# Side-chain replacements in an antibody Fv directed at a HigA antitoxin

The binder covers a largely helical surface of the HigA family addiction module antitoxin from *Lactiplantibacillus pentosus*, where leucine, isoleucine and tyrosine side chains lie alongside a few polar groups. All structures and binding changes described here are computed predictions, not experimental observations.

Target sequence: MGKEIEYKDIIAFHPGGYIEELIAYLNITQAEFAQHVRLPTETISQIISGEASITLPMATKLADYTGISSQTWLNLQAKYDEKISEIENTSD

Starting Fv: VH: EVQLVQSGAEVKKPGESLKISCKGSGYTYKLYLDGWVRQMPGKGLEWMGIITPSIGNTRYSPSFQGQVTISADKSITTAYLQWSSLKASDTAMYYCARIQPFAPEEFLHWGQGTLVTVSS VL: DIVMTQTPLSSPVTLGQPASISCRSSQSVKELLGITLLYWLQQRPGQPPRLLIYEVSERDSGVPDRFSGSGAGTDFTLKISRVEAEDVGVYYCMQASDLQFTFGGGTKVEIK

Modelled complex:
């Protein structure tokens, strides 16, 4: 259930998909994960659905719990944003 | 610098209870997994189960479900393995293993082992 | 549960010659965040297991470059390009997907 957007051989993978994979690996709910990372459940849900971007404060809280660095989360978000921009530039 | 120190060797009789421990040091993240592994004399490694201390969830191998209890005290970074009633067939070496899945150079550490001998 | 099958069970090797150990899983080893949680362990006689290779192909700190790992999906291989006396022991593949530490049955490497 990752958030992939594919258009003409370009794949954009939202980092919310990694959060969803981690939640499944831990065998917990989104609400339980949100509690452990100290973010609102709605925020986690919006990241997983691809409706919200991971910001530095969010990345910091994800890093404090998971050990995946803030910079890694931000880089994943930036890659998604770059691919979305690439897709938008090729859609006519 | 992650180190796991297990409690000392045990000599027990059938029917006795036992709780052995695995204490870690050098950890900085709240997400880690503690697994217990049995190695019977002359045999390979068998996973028994794991616990995720930050969450409290456990998962047992089918062969060990109902046979042992895995628990943890996250305040002292210690995992436990318990038997309510030991059998002679429980004679084995028991290892703890700790995973920090997103810290490659600190990903997996092993305790030194706890030899449990159960005989009449 | 996933089952890991290793071959051979025993690998007697002339000093300086290569060794190759196969590990096959009953199901594709799942990725977590793009990482295949497949590992190789070395257990020297009388010692606890030691991490050798992580994430299929990455050597742990201090592991000589004569050790290499490869594979994907269900089929994984550990190779020792030139076996040395210190390489004697039992080697295990291990996967850590789905909150499990599943081990192969082990391969004993010894000098003949």
């Amino acid at each position: 259930m990752g958030k992939e957007i594919e258009y003409k051989d370009i794949i954009a993978f939202h980092p919310g998909g990694y959060i969803e994979e981690l939640i499944a690996y831990l065998n917990i709910t989104q609400a339980e994960f949100a509690q452990h990372v100290r973010l609102p459940t709605e925020t986690i849900s919006q990241i997983i659905s691809g409706e919200a971007s991971i910001t530095l404060p969010m990345a910091t809280k994800l890093a404090d719990y998971t050990g995946i660095s803030s910079q890694t989360w931000l880089n994943l978000q930036a890659k998604y944003d770059e691919k979305i921009s690439e897709i938008e530039n090729t859609s006519d | 610098e992650v180190q796991l120190v297990q409690s000392g060797a045990e000599v027990k009789k059938p029917g006795e209870s036992l709780k052995i421990s695995c204490k870690g040091s050098g950890y900085t993240y709240k997400l880690y997994l503690d697994g217990w592994v049995r190695q019977m004399p002359g045999k390979g490694l068998e996973w028994m189960g794991i616990i995720t201390p930050s969450i409290g969830n456990t998962r047992y191998s089918p062969s060990f479900q109902g046979q042992v209890t895995i628990s943890a005290d996250k305040s002292i970074t210690t995992a436990y393995l318990q038997w309510s009633s030991l059998k002679a067939s429980d004679t084995a070496m028991y290892y703890c293993a700790r995973i920090q899945p997103f810290a490659p150079e600190e990903f997996l550490h092993w305790g030194q082992g706890t030899l449990v001998t159960v005989s009449s | 549960d996933i089952v890991m099958t290793q071959t051979p069970l025993s690998s007697p090797v002339t000093l300086g010659q290569p060794a190759s150990i196969s590990c096959r899983s009953s199901q594709s080893v799942k990725e977590l965040l793009g990482i295949t949680l497949l590992y190789w362990l070395q257990q020297r006689p009388g010692q606890p297991p030691r991490l050798l290779i992580y994430e299929v192909s990455e050597r742990d700190s201090g592991v000589p470059d004569r050790f290499s790992g490869s594979g994907a999906g269900t089929d994984f291989t550990l190779k020792i390009s030139r076996v040395e006396a210190e390489d004697v022991g039992v080697y295990y593949c291990m996967q850590a997907s789905d909150l499990q530490f599943t081990f192969g049955g082990g391969t004993k490497v010894e000098i003949k």

Numbering is sequential along each chain. Binder residues are marked heavy or light; unmarked residues belong to the target. Each variant is made from, and compared with, the best design so far, called the parent.

## Heavy p.Thr52Ile + light p.Ile35Leu

Neither heavy Thr52 in CDR-H2 nor light Ile35 in CDR-L1 makes steady contact with the target. The variant shows a gain in predicted affinity and becomes the parent. Heavy Ile52 rests against Leu26, and heavy Leu31 now reaches Leu22, while light Leu35 remains unengaged. Added hydrophobic packing is the likely reason, although neither replacement is tested alone.

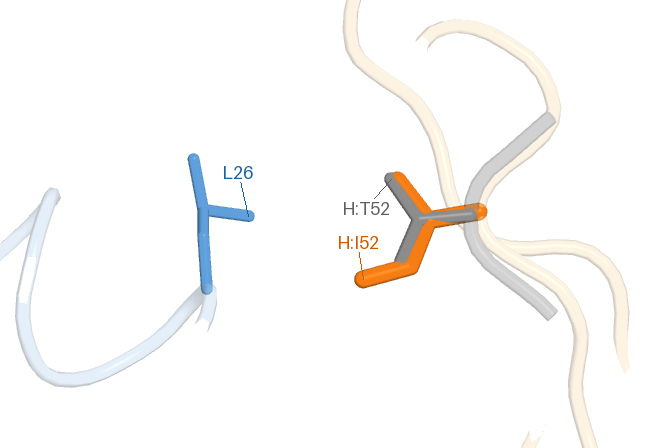
Heavy p.Thr52Ile beside Leu26, with the old side chain gray, the new one orange and the target blue. Each close-up shows one of several predicted models, with close polar atoms joined by dashes; the description keeps to bonds found in a majority of the models.

## Heavy p.Ile55Leu + heavy p.Asn57Arg + light p.Leu33Ile

Heavy Ile55 contacts Leu26, Ile28 and His36, heavy Asn57 grazes the region around Asn27, and light Leu33 meets Tyr18, Glu21 and Leu22. The replacements are predicted to leave the Fv binding less tightly. Heavy Arg57 gains a salt bridge to Glu32 and a hydrogen bond to the Asn27 backbone, but light Ile33 loses Leu22 and heavy Ile52 loses Leu26. The polar gains apparently cannot offset the lost packing.

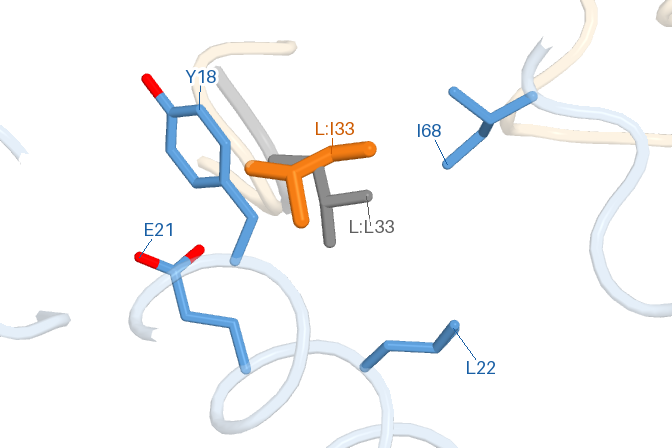
Light p.Leu33Ile with Tyr18, Glu21, Leu22 and Ile68.

## Heavy p.Lys30Pro + light p.Gly34Trp

Heavy Lys30 in CDR-H1 lies against Tyr65, whereas light Gly34 only brushes Tyr18 and Glu21. What follows their replacement is enhanced predicted binding, and both changes are kept. Heavy Pro30 retains Tyr65, and light Trp34 spans Tyr18, Ile68, Thr72 and Leu76. Its indole plausibly buries surface that glycine leaves open, outweighing contacts lost elsewhere with Glu21 and Tyr25.

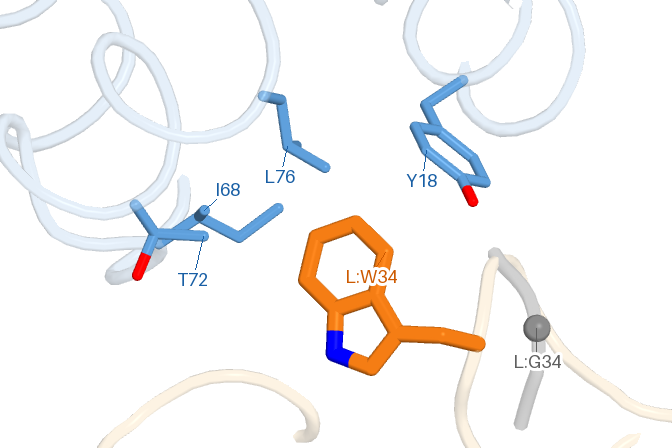
Light p.Gly34Trp with Tyr18, Ile68, Thr72 and Leu76.

## Heavy p.Leu31Arg + heavy p.Ser54Tyr

Heavy Leu31 sits among Leu22, Leu26, Tyr65 and Thr66, its backbone hydrogen-bonded to that of Tyr65. Heavy Ser54 also hydrogen-bonds to Tyr65. The variant shows a large loss of predicted affinity. No reliable pose emerges, so any explanation is tentative: arginine brings charge to a hydrophobic site, and tyrosine may crowd the space serine occupies.

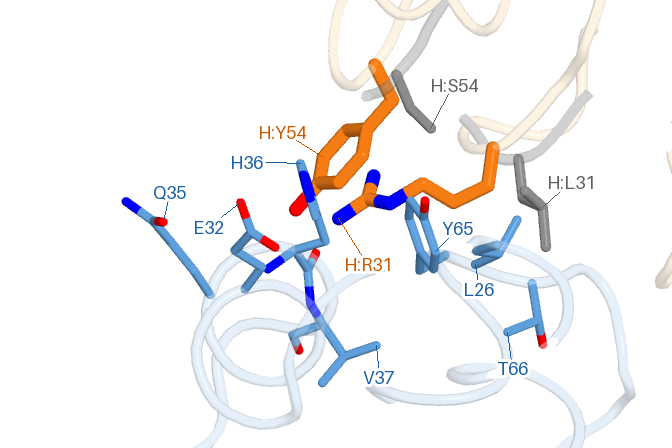
Heavy p.Leu31Arg + heavy p.Ser54Tyr laid onto the parent's pose, near Leu26, His36 and Tyr65.

## Heavy p.Pro30Tyr + heavy p.Phe102Tyr

Heavy Pro30 touches Tyr65, and heavy Phe102 in CDR-H3 covers Leu22 and Ile68. With tyrosine at both positions, the Fv is expected to bind much less tightly. Both residues keep their partners, so the contacts do not explain the decline. Burying a hydroxyl beside aliphatic side chains, or giving up proline's rigidity, could contribute.

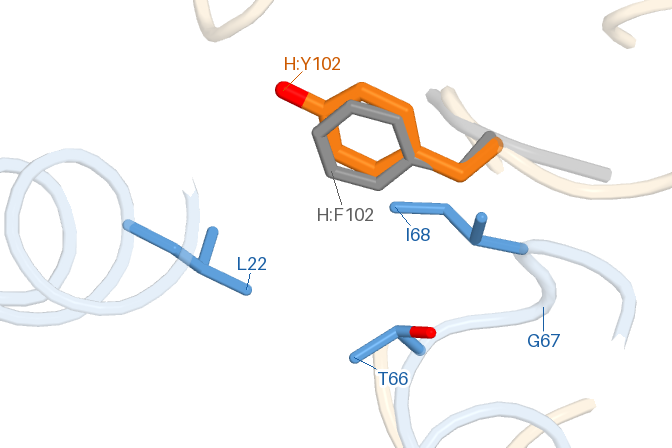
Heavy p.Phe102Tyr with Leu22, Thr66, Gly67 and Ile68.

## Heavy p.Ile55Val + heavy p.Phe102Trp

Heavy Ile55 lies against Leu26, Ile28 and His36, and heavy Phe102 against Leu22 and Ile68. Shrinking the first and enlarging the second has essentially no net effect on modelled binding, and the parent stays. Heavy Val55 loses Leu26, while heavy Trp102 keeps both partners. Either each hydrophobic replacement is tolerated or their effects cancel.

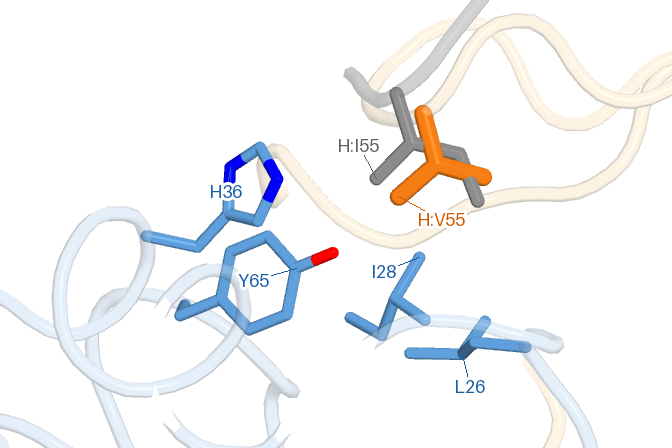
Heavy p.Ile55Val with Leu26, Ile28, His36 and Tyr65.

## Heavy p.Pro30Arg + light p.Trp34Gly

Heavy Pro30 contacts Tyr65, and light Trp34 covers Tyr18, Ile68, Thr72 and Leu76. The variant loses predicted affinity. Light Gly34 vacates that patch and merely skims Glu21. Heavy Arg30 keeps Tyr65 and hydrogen-bonds to the His36 backbone, but approaches Arg38. Lost burial and charge repulsion may both count.

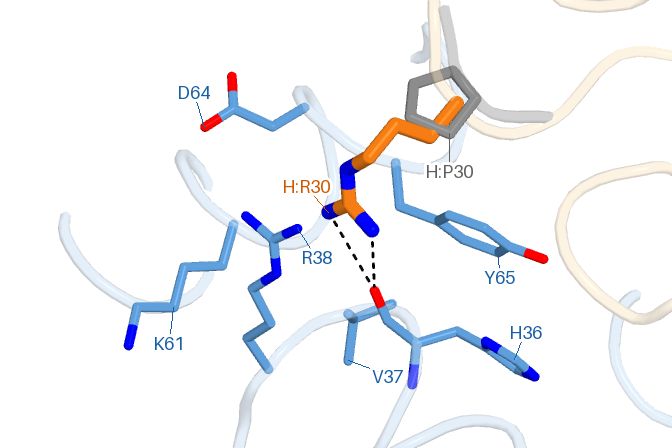
Heavy p.Pro30Arg with His36, Arg38 and Tyr65.

## Heavy p.Ile55Leu + light p.Asp60Ala

Heavy Ile55 meets Leu26, Ile28 and His36; light Asp60 in CDR-L2 has no lasting target contact. The replacements are predicted to leave binding about as tight, and neither is kept. Heavy Leu55 holds the same partners and light Ala60 gains none, suggesting that either aliphatic isomer suits heavy position 55.

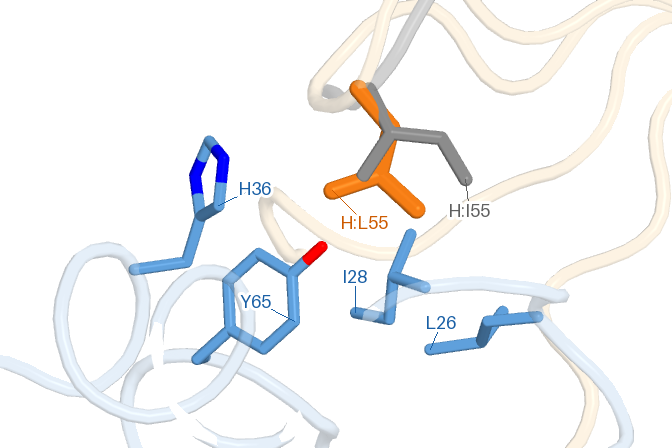
Heavy p.Ile55Leu with Leu26, Ile28, His36 and Tyr65.

## Light p.Leu32Ile + light p.Leu33Asp

Light Leu32 leans on Tyr25. Light Leu33 contacts Tyr18, Glu21 and Leu22, and its backbone hydrogen-bonds to Glu21. Replacing them severely impairs predicted binding. Light Ile32 shifts to Glu21, while light Asp33 gives up the packing and the hydrogen bond and places its carboxylate near that same glutamate. Repulsion probably compounds the loss of hydrophobic contact.

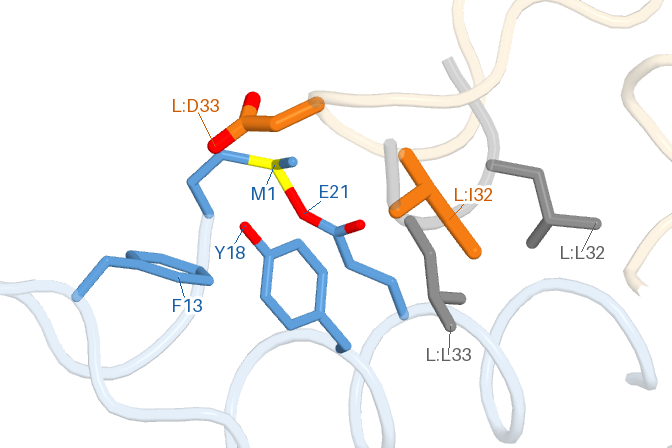
Light p.Leu32Ile + light p.Leu33Asp near Tyr18 and Glu21, with the parent laid onto the new pose.

## Heavy p.Leu31Trp + heavy p.Phe102Val

Heavy Leu31 and heavy Phe102 share Leu22, the former also reaching Leu26, Tyr65 and Thr66, the latter Ile68. Predicted affinity falls sharply in this variant. The complex cannot be placed with confidence. Since both new residues are hydrophobic, shape may be the problem, with tryptophan too bulky or valine too short.

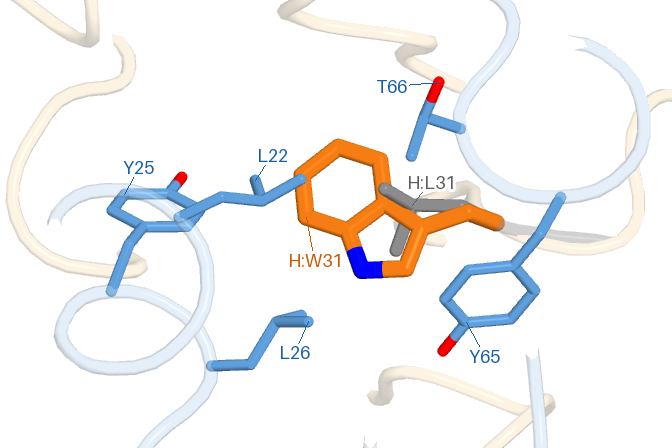
Heavy p.Leu31Trp with Leu22, Leu26, Tyr65 and Thr66.

## Heavy p.Leu33Ile + heavy p.Ser54Asn + light p.Ala96Val

Heavy Leu33 and light Ala96 scarcely reach Tyr25, while heavy Ser54 rests on Tyr65 and hydrogen-bonds to it. The variant is expected to bind far less tightly. Heavy Asn54 adds a hydrogen bond to His36, the other replacements still only graze Tyr25, and heavy Ile52 loses Leu26. These modest changes do not readily account for so large a decline.

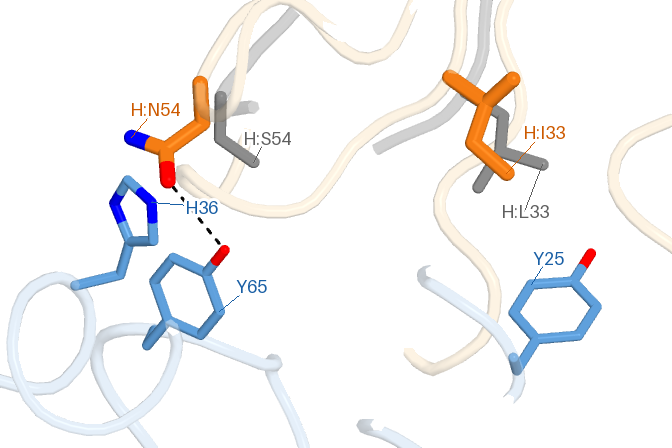
Heavy p.Leu33Ile + heavy p.Ser54Asn with Tyr25, His36 and Tyr65.

## Heavy p.Pro30Phe + heavy p.Phe102Ile + light p.Leu99Ile

Heavy Pro30 touches Tyr65, heavy Phe102 meets Leu22 and Ile68, and light Leu99 in CDR-L3 contacts Tyr25. What follows their replacement is a large impairment of modelled binding. All three keep their partners and add others, although heavy Asn57 loses a hydrogen bond to Leu26 and light Leu33 its packing against Glu21. The contacts offer little explanation; losing proline or the CDR-H3 aromatic ring may matter.

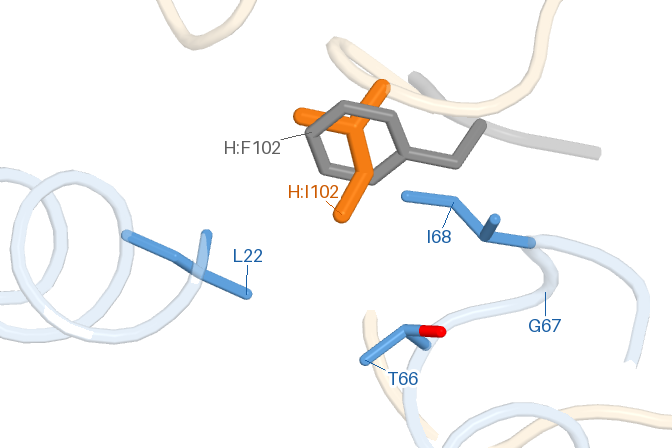
Heavy p.Phe102Ile with Leu22, Thr66, Gly67 and Ile68.

## Heavy p.Leu31Lys + heavy p.Ser54Arg

Heavy Leu31 occupies the site between Leu22, Leu26, Tyr65 and Thr66, and heavy Ser54 engages Tyr65. The variant suffers a large loss of predicted affinity. It yields no dependable pose, but long, charged side chains presumably cost too much to desolvate against this largely nonpolar surface.

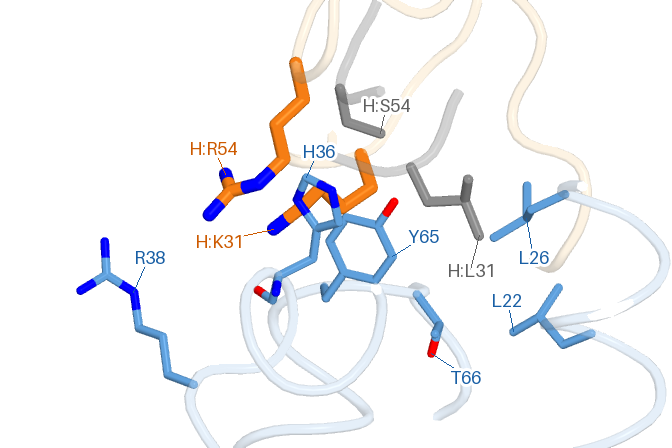
Heavy p.Leu31Lys + heavy p.Ser54Arg laid onto the parent's pose, near Leu22, Leu26, Arg38 and Tyr65.

## Heavy p.Leu33Phe + light p.Asp98Gly + light p.Leu99Thr

Heavy Leu33 only brushes Tyr25, light Leu99 lies against it, and light Asp98 has no steady partner. The replacements are predicted to leave the Fv binding more tightly, and all are carried forward. Heavy Phe33 now presses against Tyr25, light Gly98 grazes it, and light Thr99 disengages. Heavy Arg59 gains a hydrogen bond to the Tyr25 backbone. Together, the changes appear to hand this tyrosine to an aromatic partner on the heavy chain.

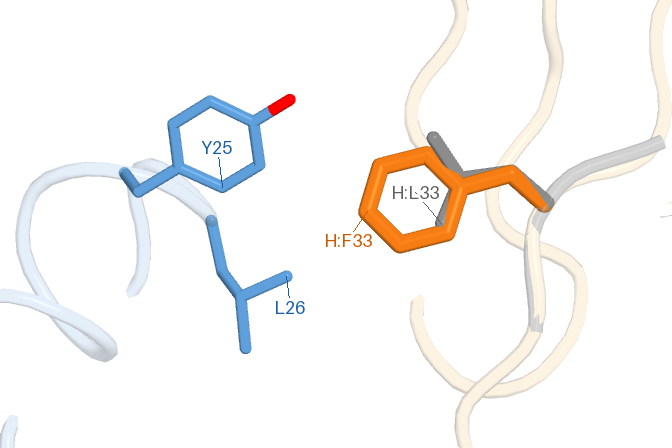
Heavy p.Leu33Phe with Tyr25 and Leu26.

## Heavy p.Phe33Leu + light p.Leu33Phe

Heavy Phe33 contacts Tyr25, and light Leu33 meets Tyr18, Glu21 and Leu22. Exchanging their side chains impairs predicted binding. Heavy Leu33 hardly reaches Tyr25. Light Phe33 extends to Ile68 and Trp73 but no longer lies against Glu21, and light Trp34 loses Ile68. Reduced tyrosine packing and competition between neighbouring rings are both plausible causes.

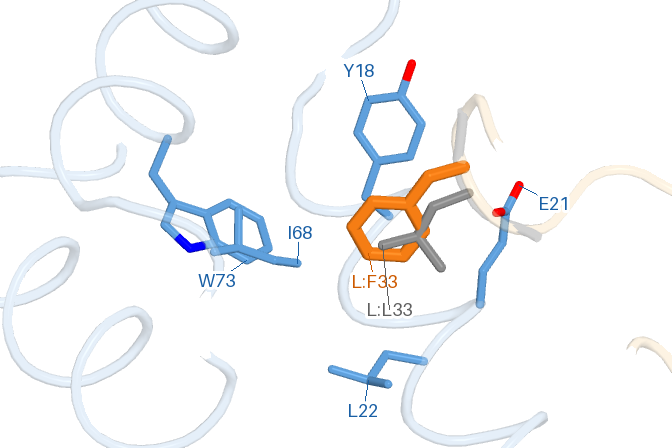
Light p.Leu33Phe with Tyr18, Glu21, Leu22, Ile68 and Trp73.

## Heavy p.Tyr29Ala + heavy p.Phe33Leu + heavy p.Ile55Leu

Heavy Tyr29 covers Gly67, heavy Phe33 meets Tyr25, and heavy Ile55 contacts Leu26, Ile28 and His36. The variant shows a loss of predicted affinity. Heavy Ala29 and heavy Leu33 make only glancing contacts. Because heavy Leu55 keeps its partners and appears tolerated in an earlier variant, removal of one or both rings is the likelier cause.

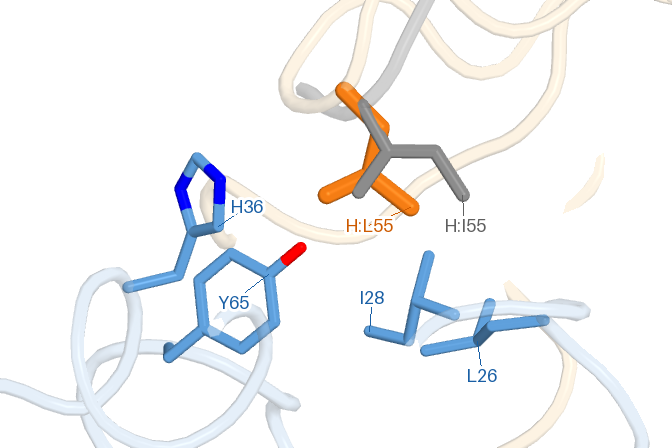
Heavy p.Ile55Leu with Leu26, Ile28, His36 and Tyr65.

## The resulting design and the target's preferences

The best design combines heavy p.Lys30Pro + p.Leu33Phe + p.Thr52Ile with light p.Gly34Trp + p.Ile35Leu + p.Asp98Gly + p.Leu99Thr. Its predicted binding is far better than that of the starting Fv, and its interface is modelled with confidence.

Final Fv: VH: EVQLVQSGAEVKKPGESLKISCKGSGYTYPLYFDGWVRQMPGKGLEWMGIIIPSIGNTRYSPSFQGQVTISADKSITTAYLQWSSLKASDTAMYYCARIQPFAPEEFLHWGQGTLVTVSS VL: DIVMTQTPLSSPVTLGQPASISCRSSQSVKELLWLTLLYWLQQRPGQPPRLLIYEVSERDSGVPDRFSGSGAGTDFTLKISRVEAEDVGVYYCMQASGTQFTFGGGTKVEIK

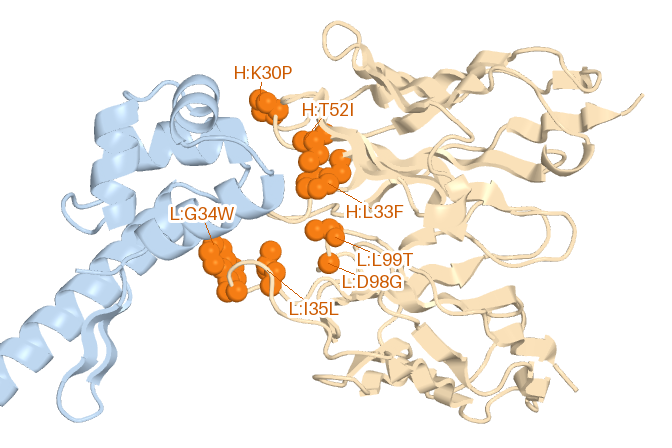
The final complex, with the target pale blue, the binder pale orange and side chains that differ from the start as orange spheres.

The predictions favor aliphatic packing over Leu22 and Leu26, supplied by heavy Leu31, heavy Ile52, light Leu33 and a more permissive aliphatic residue at heavy 55. Around these they favor aromatic rings: heavy Phe33 on Tyr25, light Trp34 across Tyr18, Ile68, Thr72 and Leu76, phenylalanine or perhaps tryptophan at heavy 102, and possibly heavy Tyr29 over Gly67. Compact heavy Pro30 and heavy Ser54 appear to suit Tyr65.

They disfavor charge or extra bulk at heavy 31 and 54, an acid at light 33 beside Glu21, and tyrosine or a smaller aliphatic residue at heavy 102, although each inference rests on combined replacements. On this surface, new hydrogen bonds and salt bridges do not appear to compensate for lost hydrophobic fit.